Side-chain replacements in a nanobody against the chloroplast ATP synthase epsilon chain

Target, from Pentapetalae: MTLNLCVLTPNRTVWDSEVKEIILSTNSGQIGVLKNHAPIATALDIGILKIRLTNQQWVTMALMGGFARIGNNEITILVNDAEKSIDIDPQEAQQTLKIAEANLNKAEGKRQTIEANLALRRARTRVETILESINRF

Starting nanobody, numbered sequentially: EVQLVESGGGLVQAGGSLRLSCAASGSISNIRVTGWYRQAPGKQRVVVASIFDKGYIIYSNSVKGRFTISRDNAKNTVYLQMNSLKPEDTAVYYCWLLLRTEPDYWGQGTQVTVSS

This is the structural model for those sequences.
Amino acid sequence: MTLNLCVLTPNRTVWDSEVKEIILSTNSGQIGVLKNHAPIATALDIGILKIRLTNQQWVTMALMGGFARIGNNEITILVNDAEKSIDIDPQEAQQTLKIAEANLNKAEGKRQTIEANLALRRARTRVETILESINRF
Amino acid sequence: EVQLVESGGGLVQAGGSLRLSCAASGSISNIRVTGWYRQAPGKQRVVVASIFDKGYIIYSNSVKGRFTISRDNAKNTVYLQMNSLKPEDTAVYYCWLLLRTEPDYWGQGTQVTVSS
Repeated sequence: MTLNLCVLTPNRTVWDSEVKEIILSTNSGQIGVLKNHAPIATALDIGILKIRLTNQQWVTMALMGGFARIGNNEITILVNDAEKSIDIDPQEAQQTLKIAEANLNKAEGKRQTIEANLALRRARTRVETILESINRF
Repeated sequence: EVQLVESGGGLVQAGGSLRLSCAASGSISNIRVTGWYRQAPGKQRVVVASIFDKGYIIYSNSVKGRFTISRDNAKNTVYLQMNSLKPEDTAVYYCWLLLRTEPDYWGQGTQVTVSS
């Protein structure tokens, strides 16, 4: 009777293990999932996944949108991309954020603005994932 | 298993300086980030400064320009130089270490008290 988490992108498995808890950030707020949680199927926007391991430590991961299914003590997360905080280079993440902010500032028209906002949200989430990994409380 | 031992805390007048040290011992490999947290009376423990394995440094806004984090990889020691200390810097300061593959580790804490 264990809670199992699987995080997948189109080309790889990012995470596959027993866990104690996850906290999943959605547009409507955070969802905390422990064992025996009621079934949920939900779309995911760009956000942060927090994972509590069996040793009680937390891991953070950036998710670039997708879908989550929860039921029968199984959590399946299918996302466009995912990065664990430990795999994100903090200097590169900050540079990408600065570029994304500049690109939004100079975007013209609806299509460019939508694309620039998406890139900014992705870049912000990568930086925030690093910050969450060092903000343990 | 990793052990962290802080030293250098104490009582200091406002405007003064202290240098904290944190020596790590035991089986140390694959450090992702090390740094300093503090907990003021009645408040949550919060990050003060962090240094990542490739040398990138993050400071909280409240200490930027006054505090400097550094490390000596040969001695497995991280330092926090605290200058221009203020009464609001009064807290227990904790050393913290996150490995890439294992749990994080905490020191026991060292008291810093800044009198006005």

Every structure and binding outcome here comes from computation, not from experiment.

Step 1. Problem: What does R32F in CDR1 do? Solution: Predicted affinity is about level, and the parent sequence stays. Arg32 hydrogen-bonds to the target backbone at Ser85 and Ile88 and rests against Ile86. Phenylalanine cannot make those bonds, but its packing on Ser85 and Ile86 may compensate.

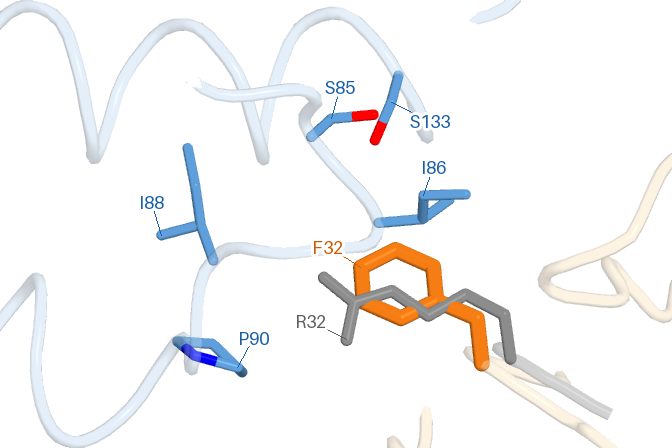
R32F near target Ser85, Ile86 and Ile88, with the old side chain gray, the new one orange and target residues blue. Throughout, dashed lines are the polar contacts of just the one model drawn; some don't hold up in repeat predictions, and the text doesn't count them.

Step 2. Problem: How does S50G in CDR2 fare? Solution: Predicted affinity falls sharply, so it is discarded. Ser50 only grazes target Ile134, and the variant has no reliable docked position. So faint a contact does not explain the loss.

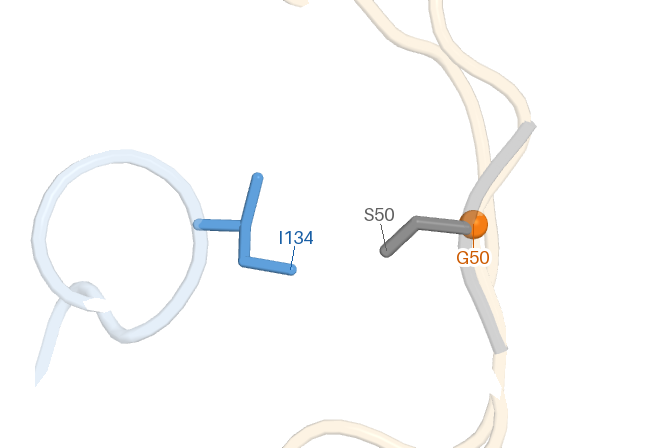
S50G overlaid on the parent's pose, beside target Ile134.

Step 3. Problem: What follows from D104I in CDR3? Solution: It is expected to hurt badly and is dropped. Asp104 hydrogen-bonds to target Gln57, whereas the isoleucine variant cannot be placed with confidence. A branched hydrocarbon may suit this polar spot poorly.

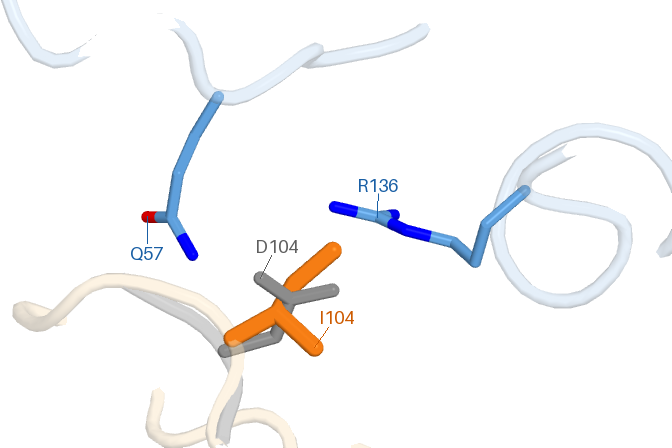
D104I overlaid on the parent's pose, with target Gln57 and Arg136.

Step 4. Problem: What happens when L98T and E102D are combined in CDR3? Solution: Predicted affinity rises, and the pair enters the parent sequence. Leu98 has no stable contact, while the smaller, polar Thr98 brushes target Arg136. Shortening Glu102 removes a faint touch on target Gln57. These small shifts leave the gain unexplained, and neither replacement can be credited alone.

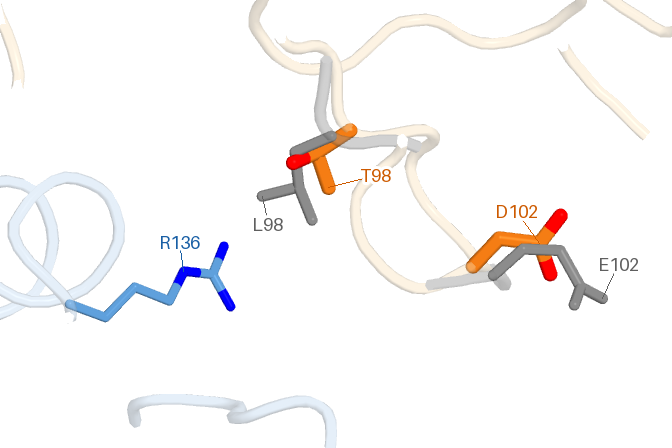
L98T and E102D, shown with target Arg136.

Step 5. Problem: What is the effect of D104T in CDR3? Solution: It is expected to reduce affinity greatly and is not kept. In the current parent, Asp104 forms a salt bridge with target Arg136. Neutral threonine finds no lasting partner and the nanobody docks differently, suggesting that the aspartate helps set its position.

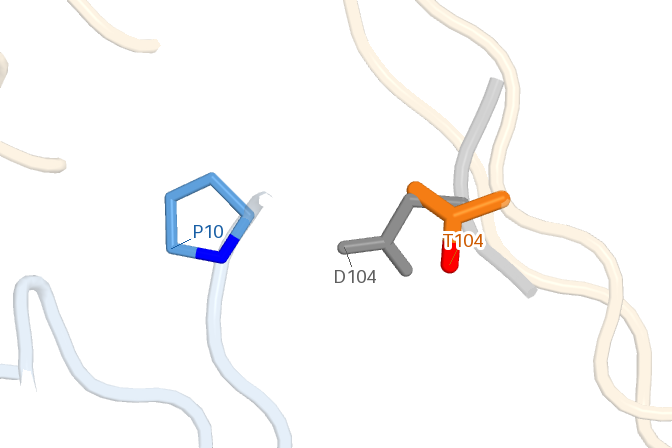
D104T near target Pro10, with the parent overlaid on the new pose.

Step 6. Problem: And D104G, which removes that side chain? Solution: Predicted affinity falls, so Asp104 remains. The bridge to target Arg136 disappears, and in an altered pose Gly104 just reaches target Pro10. Glycine may also loosen the loop.

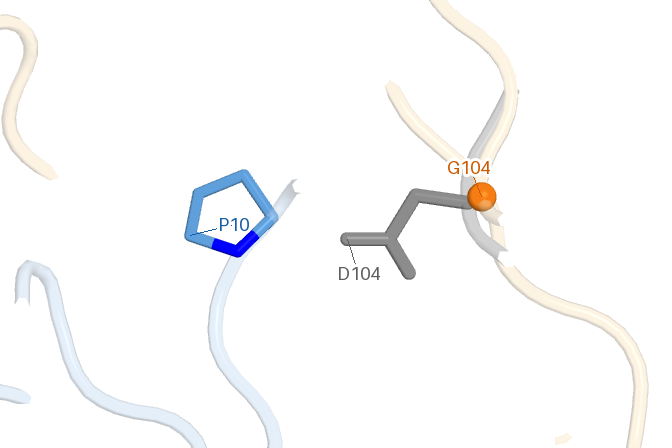
D104G beside target Pro10, with the parent superimposed on the new pose.

Step 7. Problem: How do Y56P in CDR2 and D104P in CDR3 fare together? Solution: The pair is expected to hurt and is set aside. Tyr56 no longer covers target Pro90 and Gln91, and the bridge to Arg136 goes. The repositioned nanobody puts Pro56 against target Arg69 and Pro104 against Arg12. Either proline could be responsible.

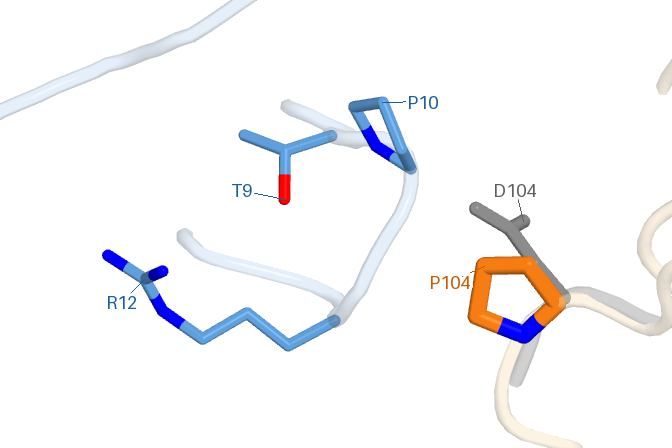
D104P with target Thr9, Pro10 and Arg12, the parent overlaid on the new pose.

Step 8. Problem: What does the charge reversal R100D in CDR3 do? Solution: Predicted affinity drops steeply, and Arg100 stays. Arginine lies against target Ile86 and hydrogen-bonds to its backbone, while aspartate scarcely reaches it. A long hydrogen-bond donor probably suits this site better than a short acid.

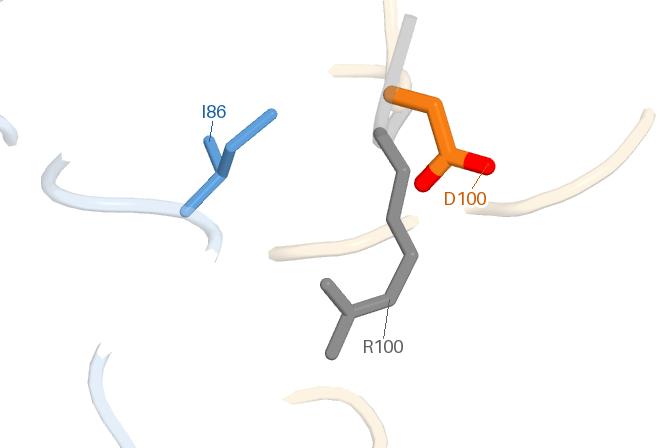
R100D next to target Ile86.

Step 9. Problem: What comes of R32Y in CDR1? Solution: It is expected to enhance affinity and is carried forward. Tyr32 keeps arginine's hydrogen bonds to the target backbone at Ser85 and Ile88, and packs against Ser85 as well as Ile86, though binder Arg100 loses its packing on Ile86. Tyrosine seems to unite the ring contact of phenylalanine with the hydrogen bonding of arginine.

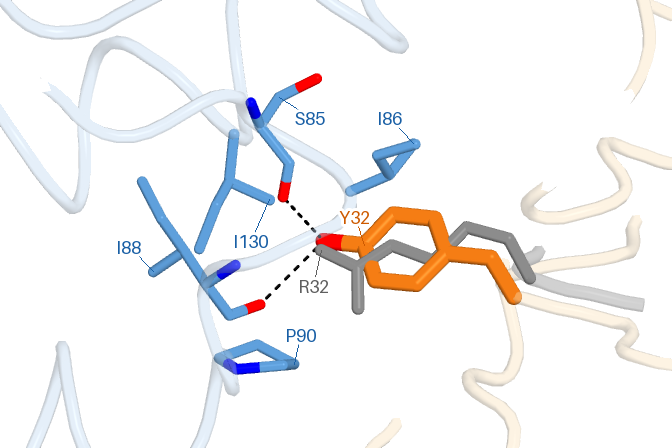
R32Y with target Ser85, Ile86, Ile88, Pro90 and Ile130.

Step 10. Problem: How does P103L in CDR3 affect the design? Solution: Predicted affinity rises, and Leu103 joins the parent sequence. Pro103 rests on target Gln57, whereas leucine only skims Asn55 and Gln57. The new contacts belong to binder Asp102, which gains a backbone hydrogen bond to target Gln57, packing on Val59 and a salt bridge with Lys84. Removing proline's constraint probably lets the loop settle against these strands.

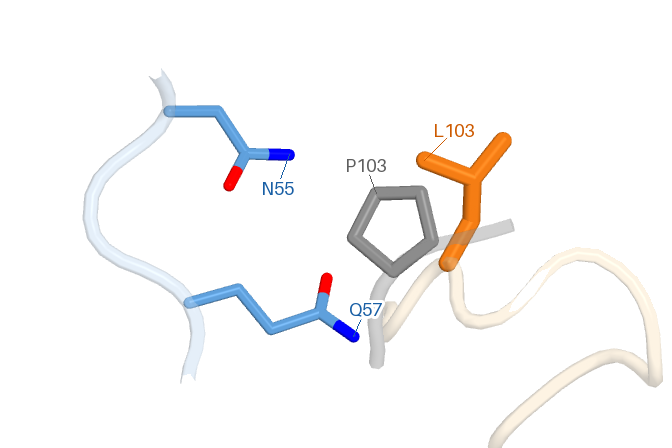
P103L beside target Asn55 and Gln57.

Step 11. Problem: What does D104Y in CDR3 do to this parent? Solution: Predicted affinity holds roughly steady, and Asp104 is retained. Tyrosine keeps the backbone hydrogen bond and packing with target Gln57, and trades the Arg136 bridge for a hydrogen bond to the backbone of target Trp58. Binder Asp102 loses its bond to Gln57. In this loop, at least, another polar contact can apparently stand in for the bridge.

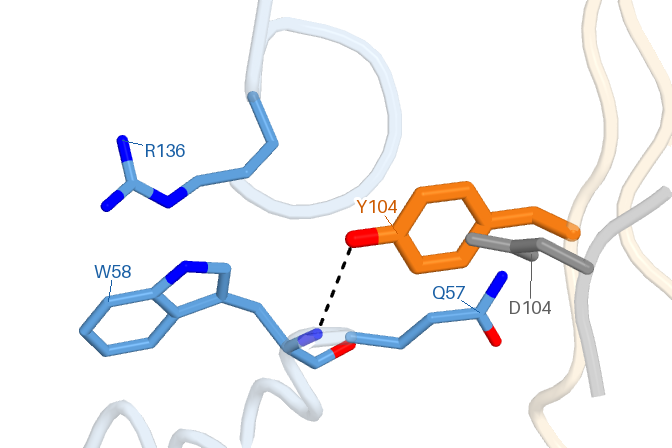
D104Y with target Gln57, Trp58 and Arg136.

Step 12. Problem: What results from D102F in CDR3? Solution: It is expected to reduce affinity and is rejected. Phenylalanine still packs on target Val59 and Ile86, but loses the Lys84 bridge and the Gln57 bond. Binder Tyr32 also loses its bond to target Ile88, and binder Lys54 its bridge to Asp89. Packing alone seems insufficient here.

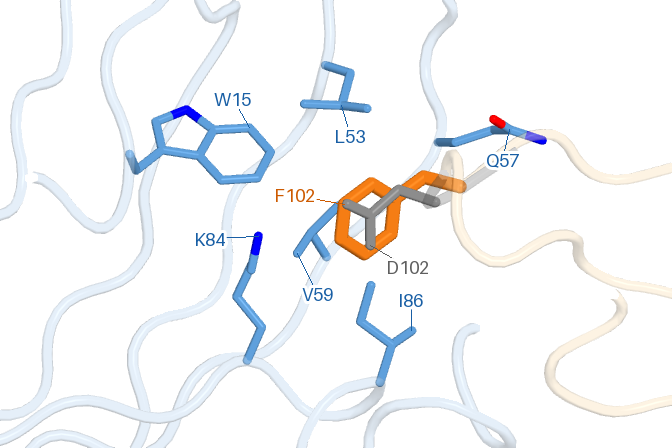
D102F among target Trp15, Gln57, Val59, Lys84 and Ile86.

Step 13. Problem: How does trimming CDR2 with I58V turn out? Solution: Predicted affinity falls, so Ile58 stays. Isoleucine packs on target Ile134, and valine on both Leu131 and Ile134. Binder Tyr56 gains a hydrogen bond to target Gln94, but CDR3 loses Asp102's packing on Ile86 and Asp104's backbone bond to Gln57. The smaller side chain may shift the nanobody at CDR3's expense.

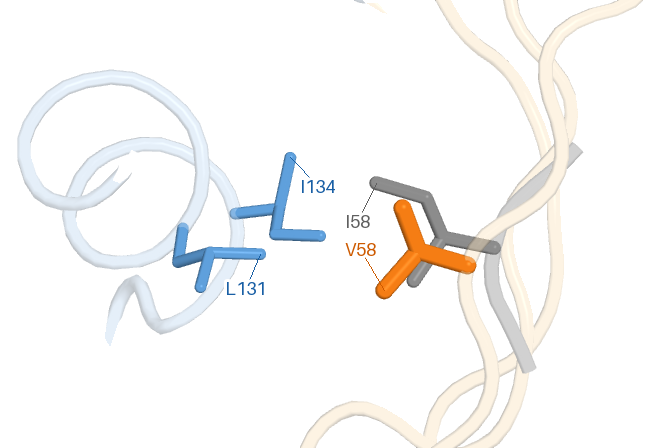
I58V against target Leu131 and Ile134.

Step 14. Problem: What do T98D and L99I do together in CDR3? Solution: They are expected to hurt severely, and neither is kept. Thr98's hydrogen bond to target Arg136 becomes a salt bridge, while Ile99 loses leucine's light touch on Ile86. Binder Tyr32 gives up its packing on target Ser85 and its bond to Ile88, and Asp102 its bond to Gln57. Those losses may outweigh the bridge, but the replacements cannot be judged separately.

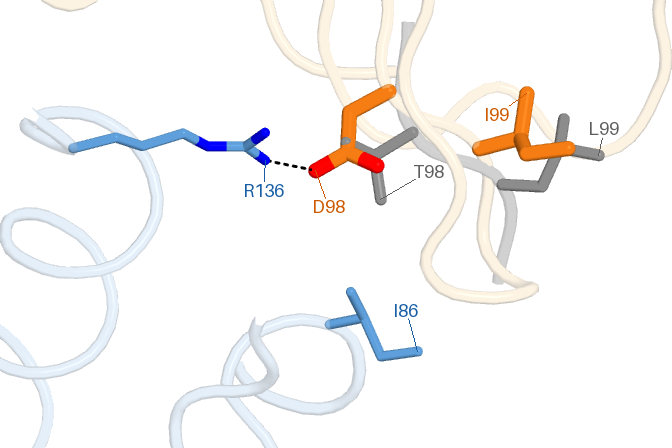
T98D and L99I with target Ile86 and Arg136.

Step 15. Problem: What is the outcome of F52I in CDR2? Solution: Predicted affinity falls sharply, and Phe52 is retained. Its ring spans target Pro90 and Ile130, whereas isoleucine reaches only Pro90. Binder Tyr32 also loses its Ser85 packing and Ile88 bond, so the broad ring probably helps seat neighbouring residues.

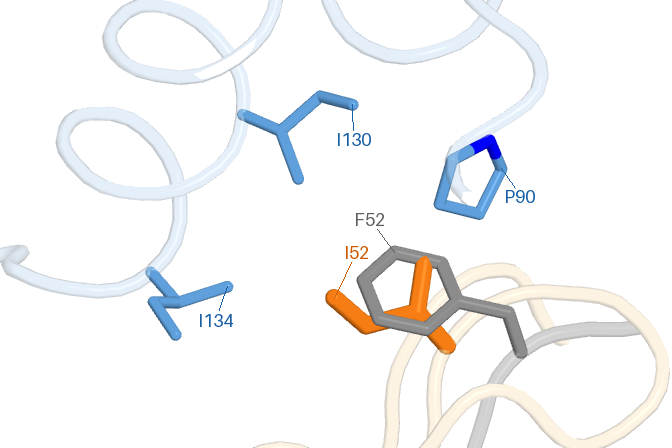
F52I with target Pro90, Ile130 and Ile134.

Step 16. Problem: How does W96D combined with D102F in CDR3 perform? Solution: The combination is expected to reduce affinity, leaving the parent sequence unchanged. Trp96's packing on target Ile134 gives way to a salt bridge with Arg136. Phe102 adds contact with target Trp15 but forfeits the Lys84 bridge and Gln57 bond. Since D102F alone is already predicted to hurt, W96D's share is unclear.

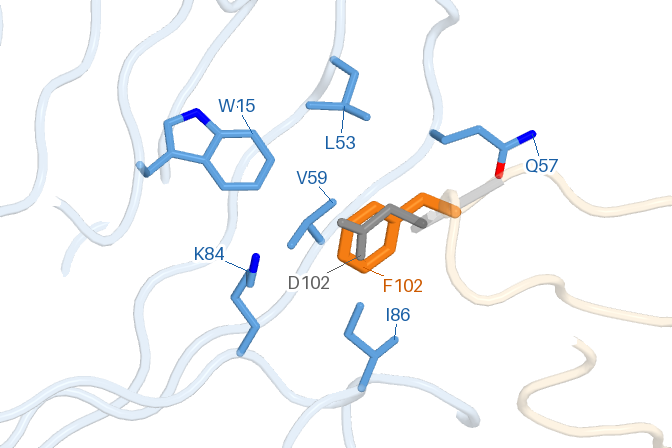
D102F with target Trp15, Gln57, Val59, Lys84 and Ile86.

The best design carries R32Y, L98T, E102D and P103L, with a confidently modelled interface and far higher predicted affinity than the start: EVQLVESGGGLVQAGGSLRLSCAASGSISNIYVTGWYRQAPGKQRVVVASIFDKGYIIYSNSVKGRFTISRDNAKNTVYLQMNSLKPEDTAVYYCWLTLRTDLDYWGQGTQVTVSS

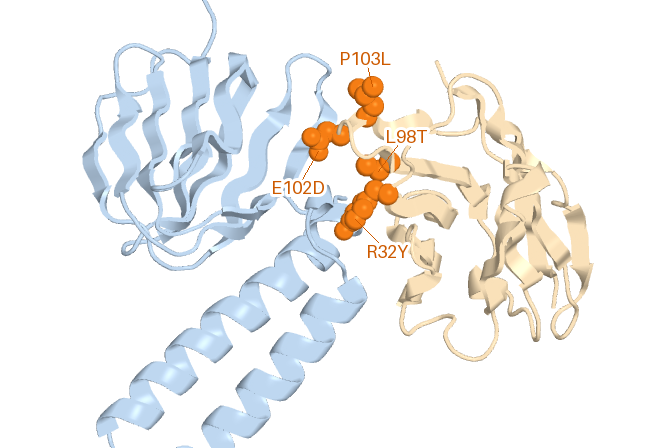
The final complex, with the target pale blue, the nanobody pale orange and side chains that differ from the start as orange spheres.

Against this target, the predictions favor substantial hydrophobic side chains over Pro90, Ile130 and Ile134, notably binder Phe52 and Ile58. Tyr56 and Trp96 extend that cover, while framework Tyr37, Arg45 and Trp106 meet target Phe137. The target backbone from Ser85 to Ile88 suits long hydrogen-bond donors: tyrosine at binder position 32 and arginine at 100.

In CDR3, the predictions favor Asp102 facing target Lys84, with leucine rather than proline at 103. Thr98 and Asp104 engage target Arg136, although tyrosine at 104 does about as well in the final loop. They argue against isoleucine, threonine or glycine at 104, glycine at 50, aspartate at 100, phenylalanine at 102, and smaller side chains at 52 or 58. A new contact is not enough by itself, since both variants that add a salt bridge to Arg136 lose other contacts and are predicted to bind more weakly.